The target is a thiamine-binding protein of the MTH1187 family, from the TACK group of archaea. The site is a helical surface rich in lysine, arginine and glutamate, with a few hydrophobic side chains among them.

Target sequence: MTVVADLSIMPVGEGTSLSKYVKRAVEELKRFGLKVDVGAMSTSVEAETTEEIFKAFEKAKEALFEMGAKRVYMVIKIDERRDKPISIESKKSAVLK

The binder is an antibody Fv, which starts as: VH: QVQLLESGAELARPGASVKLSCKASGYDFTNNDMQWVRQRPGQGLEWIGAIMIFSDDKRYSQKFKGKATLTADTSSSTASMQLSSLASEDSAVYYCARLGYSKSYWGQGTSVTVSS VL: DIQMTQSPSSLSASLGGKVTITCKANQDIREDIAWYQHKPGKGPRLLIYYASRLRSGISSRFSGSGSGRDYSFSISNLEPEDAATYYCLQGYRDALTFGGGTKLEIK

Predicted starting complex, target first:
Amino acid sequence: MTVVADLSIMPVGEGTSLSKYVKRAVEELKRFGLKVDVGAMSTSVEAETTEEIFKAFEKAKEALFEMGAKRVYMVIKIDERRDKPISIESKKSAVLK
Amino acid sequence: QVQLLESGAELARPGASVKLSCKASGYDFTNNDMQWVRQRPGQGLEWIGAIMIFSDDKRYSQKFKGKATLTADTSSSTASMQLSSLASEDSAVYYCARLGYSKSYWGQGTSVTVSS
Amino acid sequence: DIQMTQSPSSLSASLGGKVTITCKANQDIREDIAWYQHKPGKGPRLLIYYASRLRSGISSRFSGSGSGRDYSFSISNLEPEDAATYYCLQGYRDALTFGGGTKLEIK
Repeated sequence: MTVVADLSIMPVGEGTSLSKYVKRAVEELKRFGLKVDVGAMSTSVEAETTEEIFKAFEKAKEALFEMGAKRVYMVIKIDERRDKPISIESKKSAVLK
Repeated sequence: QVQLLESGAELARPGASVKLSCKASGYDFTNNDMQWVRQRPGQGLEWIGAIMIFSDDKRYSQKFKGKATLTADTSSSTASMQLSSLASEDSAVYYCARLGYSKSYWGQGTSVTVSS
Repeated sequence: DIQMTQSPSSLSASLGGKVTITCKANQDIREDIAWYQHKPGKGPRLLIYYASRLRSGISSRFSGSGSGRDYSFSISNLEPEDAATYYCLQGYRDALTFGGGTKLEIK
């Protein structure tokens, strides 16, 4: 079974130059081994389990603190289907026809 | 299926440099990392460093900073490690690998022998 | 770099027995630890990941546990093919770190 999730993550109080933090978070998700699709407002990932998602997102959060962030804000959306497989591509295809 | 194919054995003199290569197939090379590990004769495994291919972000063990230089070529799906200022203690088997969470894919290993 | 202290460095055990190997980190690694089996002439083989998760296709004779800084790995019902060197690997920070290894001999 495949889980698709979405992460929007940013440090709080670090001014307007946030791209280096987002880049680091994306790198940690890729290093964790997830399939990653970087969007305009968030980053989508695929995983086999929701637990993988939480562990990967925690590593991304910890990486921002390591970079010197003092406060990190995250928005997470998770879609798990047990009736059939899902993927980032299949969800996009269903909308685009 | 993931495959990592490393370059052949190397013989070098002290003070020289060698460049080891690792050709990858069976996965999205550009959007993943590549890691390097060595094992000296009679010793344990040592993590050397990693490169995140797309961003060219490189991370090194403190022991190998200044010794190893990691690069990658996306057009040939090949990661490389240059070892500089070789000494006898650099004689080892060197692996490229993909490690993380439940992932474990290893090259066959490349022997480097530094002879005086 | 995180330091991983693996104990013991070697041990001998009898067929059908049980062994336990430990790794201690010098800081909390949040269960991001894997256990590898390495035999001469072969690449390392992942057995356990994220402290306690058995990799698909690996015998349930292998197990792992622990939290924080302290982790254990066990093999029950020892078989001759379990003779190998075993390593822990922490994956919590940017620079990964292997334990020093444990050479297991079957008597």

All structures and binding effects here are predicted, and none is measured. Binder residues carry H: or L: for the heavy or light chain, target residues have no prefix, and numbering is sequential along each chain. Each trial makes a replacement in the reference, the best design so far. The first reference is the starting Fv, which has no reliable pose on the target.

Trial 1 is H:Y101→K, in CDR-H3, and binding is expected to decrease relative to the reference. An aromatic ring gives way to a flexible, positive side chain, but neither version can be placed confidently, so contacts cannot explain the loss. Tyrosine stays.

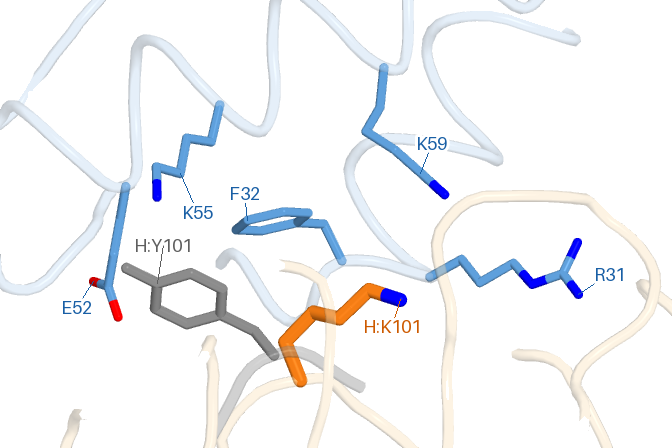
H:Y101→K near target R31, F32, E52, K55 and K59, with the old side chain gray, the new one orange and target residues blue. In every panel, a dashed line is a polar contact in that particular model; the description keeps to bonds found in a majority of the models.

In trial 2, L:Y50→W in CDR-L2, the complex is predicted to form about as readily as before. Enlarging the aromatic side chain leaves the pose unresolved, and the replacement is not kept.

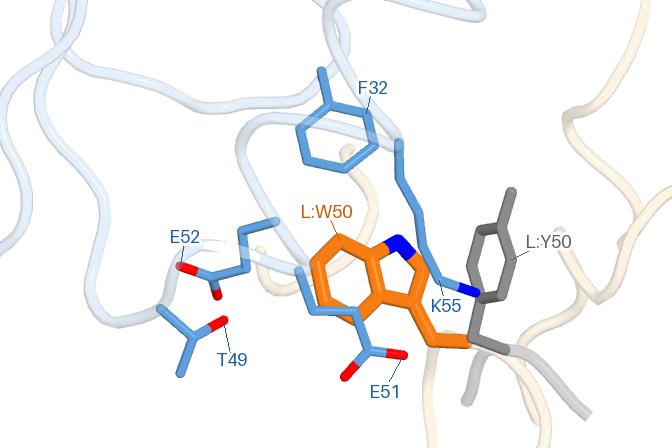
L:Y50→W with target F32, E51, E52 and K55.

Trial 3 brings H:S55→K to CDR-H2, and the modelled association is disfavored. Lysine adds length and charge where there was a small hydroxyl side chain. Without a dependable pose we cannot tell which matters, and serine remains.

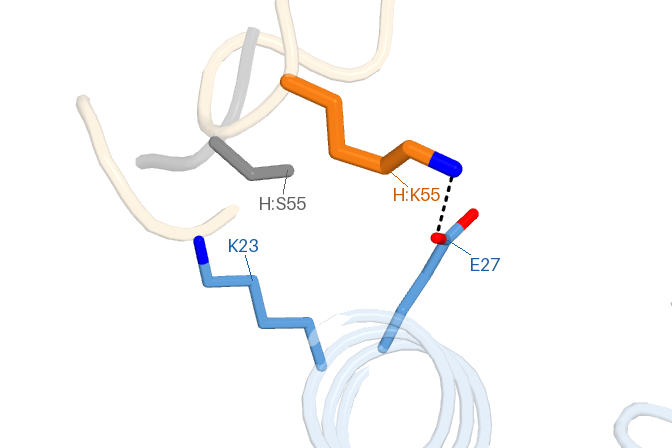
H:S55→K with target K23 and E27.

Trial 4, H:R59→K in CDR-H2, is computed to be roughly neutral for binding. The arginine has no trustworthy placement, while the lysine lies near the target's R24, another positive charge. The replacement preserves charge, which may be why little changes. It is not adopted.

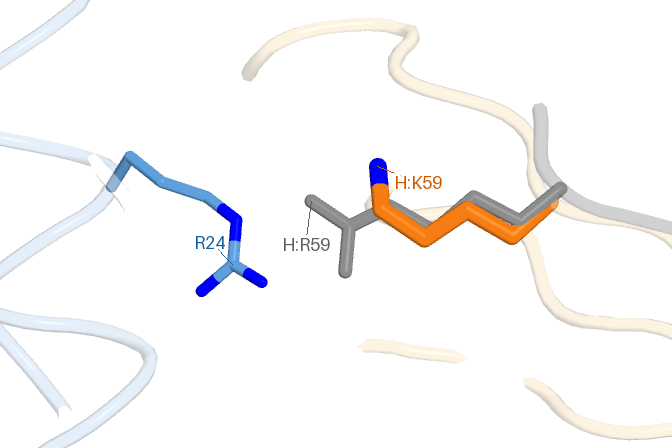
H:R59→K near target R24, with the old binder laid onto the new pose.

With H:D33→W in CDR-H1, trial 5, binding is expected to decrease. A small acid becomes a bulky aromatic, but both poses are uncertain and the cause remains open. Aspartate stays.

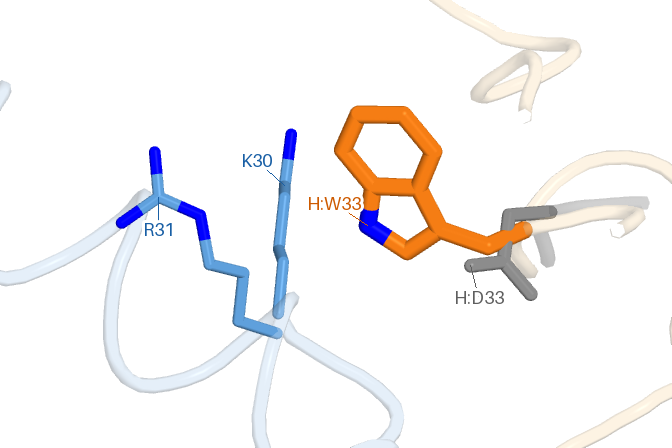
H:D33→W near target K30 and R31, with the old binder laid onto the new pose.

If the binder undergoes L:R30→K in CDR-L1, as in trial 6, its complex is predicted to form about as readily. The arginine cannot be placed reliably, and the lysine makes no consistent contact with the target. The starting Fv remains the reference.

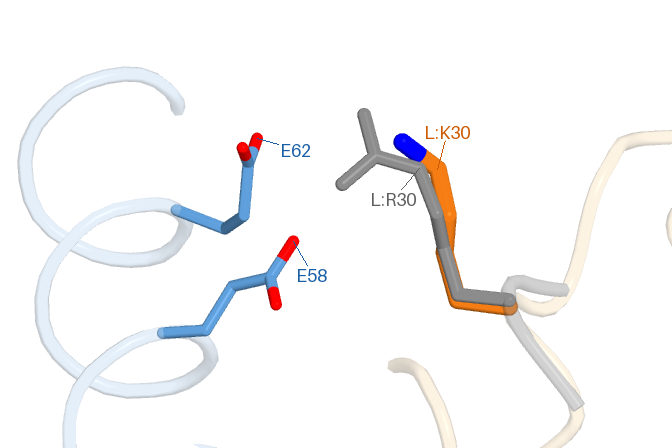
L:R30→K with target E58 and E62.

For trial 7, H:N31→Q in CDR-H1, the modelled association is favored over the reference. Where asparagine had no defined placement, glutamine hydrogen-bonds to the target's K30 and to the backbone of V36. Its extra methylene plausibly lets the same amide group reach these partners. This design becomes the reference.

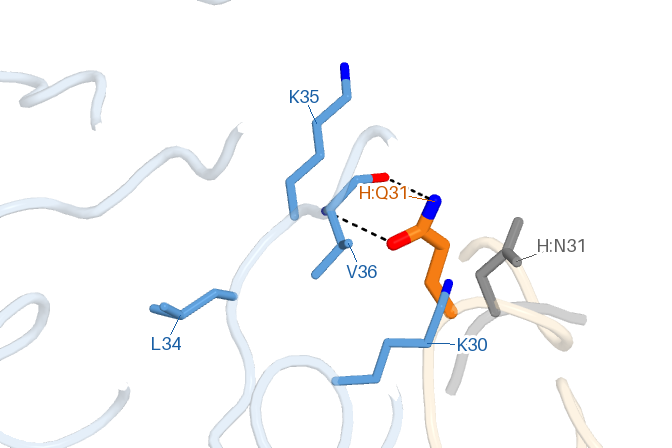
H:N31→Q with target K30, L34, K35 and V36.

Trial 8, H:Y101→F, is predicted to be about neutral. Both residues rest against F32 and K55 and form a backbone-to-backbone hydrogen bond with F32, and phenylalanine also touches E52. In this pose the tyrosine hydroxyl seems to contribute little. The reference keeps its tyrosine.

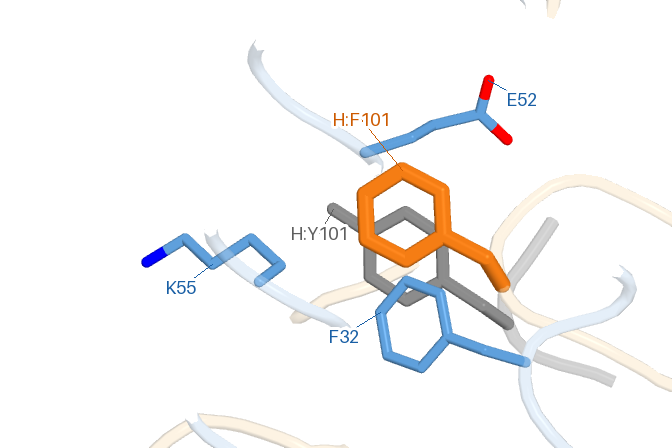
H:Y101→F with target F32, E52 and K55.

With H:S102→K in CDR-H3, trial 9, binding is expected to increase. Serine only grazes E52, whereas lysine has the length and charge to form a salt bridge with it, a likely source of the gain.

The pose also shifts. H:Q31 now packs against K30 and H:M52 against R24, and the H:I53 backbone hydrogen-bonds to E27. In exchange, H:Q31 loses its bond to V36, H:F54 its packing with K30, and H:S55 its packing with E27. The lysine is carried forward.

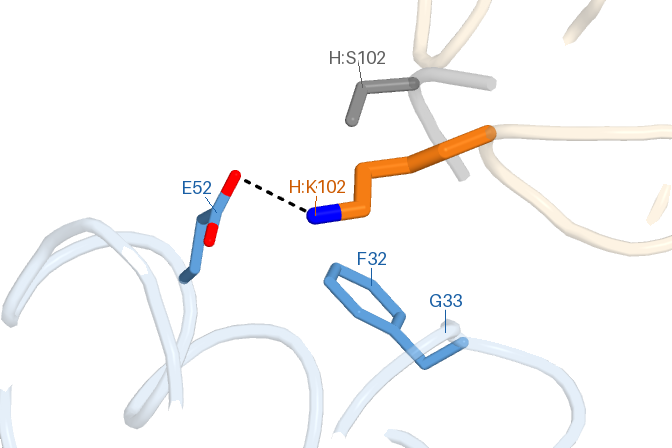
H:S102→K with target F32, G33 and E52.

In trial 10, L:D32→S in CDR-L1, the complex is predicted to form far less readily. Aspartate makes a salt bridge with K59, and with neutral serine the binder no longer has a reliable pose. That suggests the charge pair anchors the light chain. Aspartate is retained.

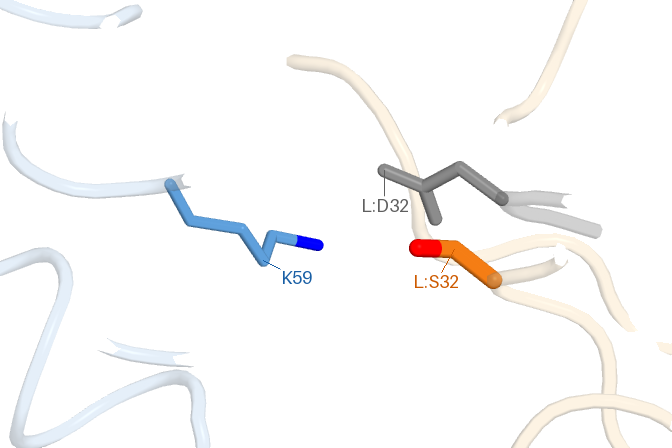
L:D32→S with target K59.

For trial 11, L:L96→D in CDR-L3, the computed association is disfavored. Leucine only brushes R31, while aspartate forms a salt bridge with it, but the binder moves. H:M52 trades R24 for R31, H:F54 trades K23 for K30, the H:I53 backbone loses its bond to E27, and H:D57 approaches that same acidic residue. These changes, perhaps with the cost of stripping water from a carboxylate, appear to outweigh the new bridge. Leucine stays.

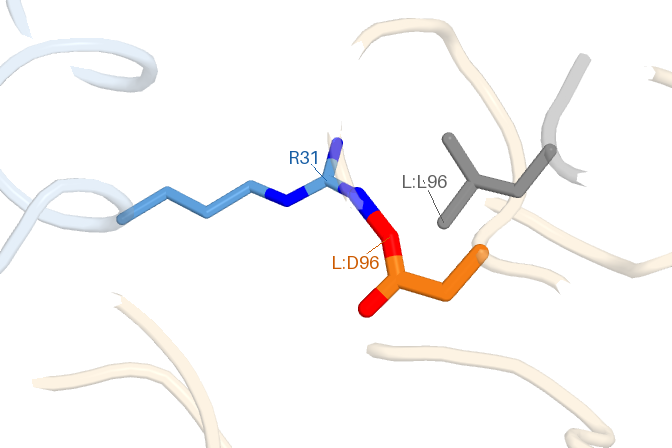
L:L96→D with target R31.

Trial 12, H:K102→N, is predicted to be strongly detrimental. The salt bridge to E52 gives way to glancing contacts with E48 and E52. In the shifted pose, H:Y101 regains its backbone bond with F32, but the contacts that H:Q31, H:M52 and H:I53 gained in trial 9 disappear. Like charges also meet, H:D57 near E27 and H:R59 near R31. Serine and asparagine both fall short of lysine, so polarity alone seems insufficient, and lysine is kept.

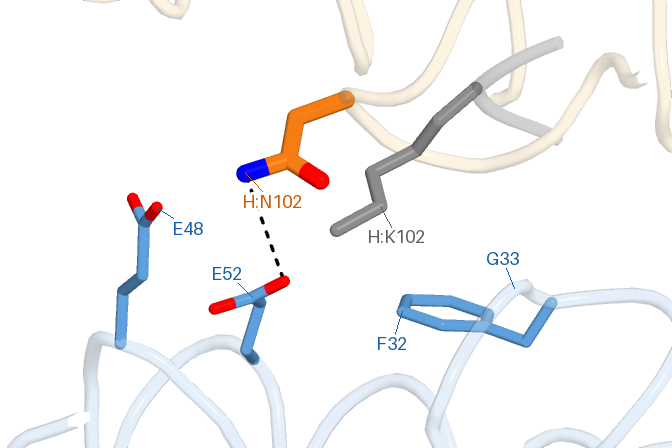
H:K102→N with target F32, E48 and E52.

With H:Y101→I in trial 13, binding is expected to decrease. In the current reference, tyrosine hydrogen-bonds to E28, R31 and K59 and lies against R31, F32 and K59. Isoleucine keeps only the backbone-to-backbone bond with R31 and the packing with F32. Elsewhere, H:I53 and H:F54 lose their backbone bonds to E27, and H:S55 leaves K23. A shorter, branched hydrocarbon apparently cannot span the same partners, and it is set aside.

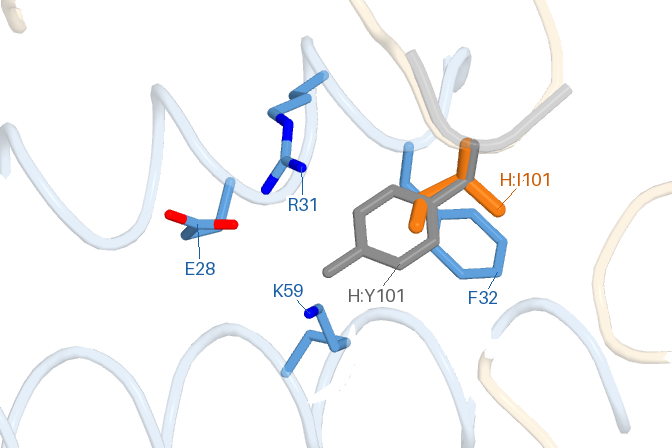
H:Y101→I with target E28, R31, F32 and K59.

If the binder undergoes L:D94→T in CDR-L3, as in trial 14, its complex is predicted to form far more readily. Aspartate sits against E66, putting negative charges side by side. Threonine preserves the backbone hydrogen bond to E66 and adds hydrogen bonds to E66 and R24, probably turning a repulsion into an attraction. H:R59 is also no longer close to the positive R24, though H:Y101 loses its bond to E28. This is the new reference.

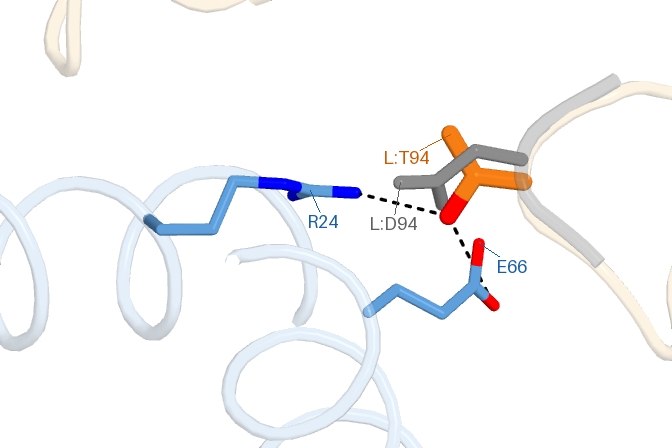
L:D94→T with target R24 and E66.

Trial 15 applies H:Y101→F to this reference, and the modelled association is disfavored. Phenylalanine retains the backbone bond with R31 and the contact with F32, but loses tyrosine's other hydrogen bonds and its packing with R31 and K59. H:D57 gains a salt bridge with R24, while L:T94 loses its bond to R24 and L:Y50 its packing with F32. Compare trial 8: the hydroxyl seems to matter once the pose gives it partners. Tyrosine stays.

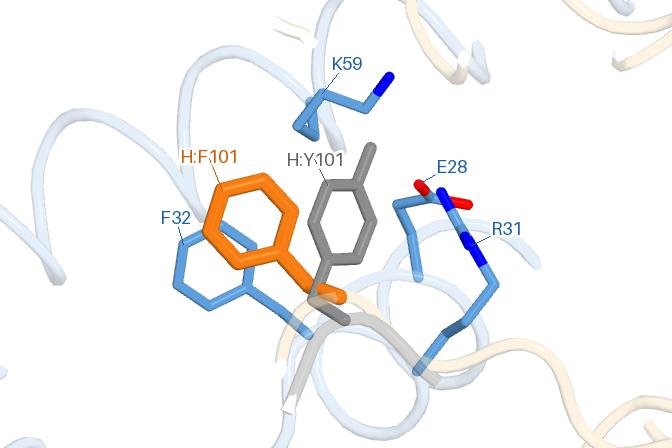
H:Y101→F with target E28, R31, F32 and K59.

Trial 16, H:S55→K on the current reference, is predicted to be strongly detrimental. Serine nestles against K23 and R24 and hydrogen-bonds to E27 through both backbone and side chain. With lysine, no dependable pose emerges. A long, positive side chain probably crowds and repels those basic neighbors, which is also consistent with trial 3. Serine is kept.

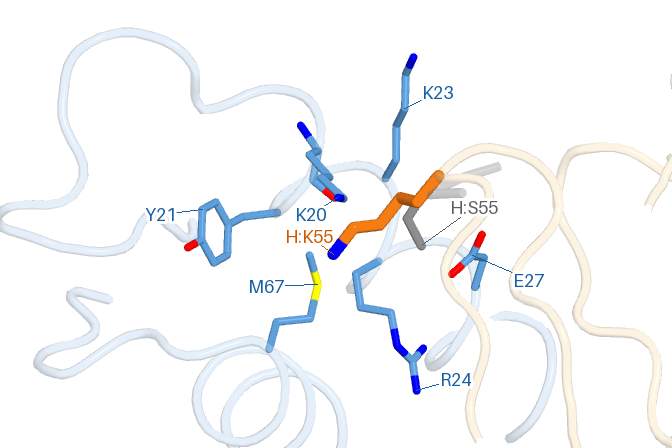
H:S55→K near target K20, K23, R24 and E27, with the variant laid onto the earlier design's pose.

The best design is therefore that of trial 14, carrying H:N31→Q, H:S102→K and L:D94→T. It has a confidently modelled interface and is predicted to bind far better than the starting Fv.

Final sequence: VH: QVQLLESGAELARPGASVKLSCKASGYDFTQNDMQWVRQRPGQGLEWIGAIMIFSDDKRYSQKFKGKATLTADTSSSTASMQLSSLASEDSAVYYCARLGYKKSYWGQGTSVTVSS VL: DIQMTQSPSSLSASLGGKVTITCKANQDIREDIAWYQHKPGKGPRLLIYYASRLRSGISSRFSGSGSGRDYSFSISNLEPEDAATYYCLQGYRTALTFGGGTKLEIK

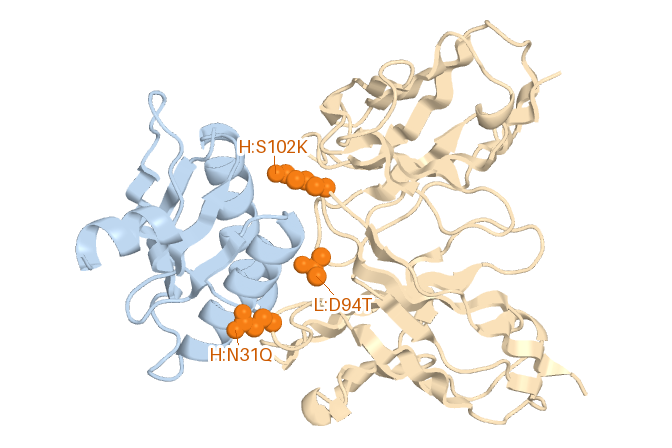
The final complex, with the target pale blue, the binder pale orange and the side chains from H:N31→Q, H:S102→K and L:D94→T as orange spheres.

What does this target want from a binder? The predictions favor matching its charges locally, with a long, positive side chain at H:102 for E52 and an acid at L:32 for K59. They favor neutral hydrogen-bonding groups at H:31, where glutamine reaches K30, and at L:94, where threonine links R24 and E66. At H:101 they favor tyrosine, which can both pack against F32 and hydrogen-bond to R31 and K59. CDR-H2, from H:M52 to H:S55, covers K23, R24 and V26 and holds E27 largely through its backbone, with a small polar side chain preferred at H:55.

The same predictions argue against lysine at H:55 or H:101, tryptophan at H:33, an acid beside E66, and giving up the salt bridge at H:102 or L:32. They also disfavor aspartate at L:96, a reminder to judge a new salt bridge together with what happens across the rest of the interface.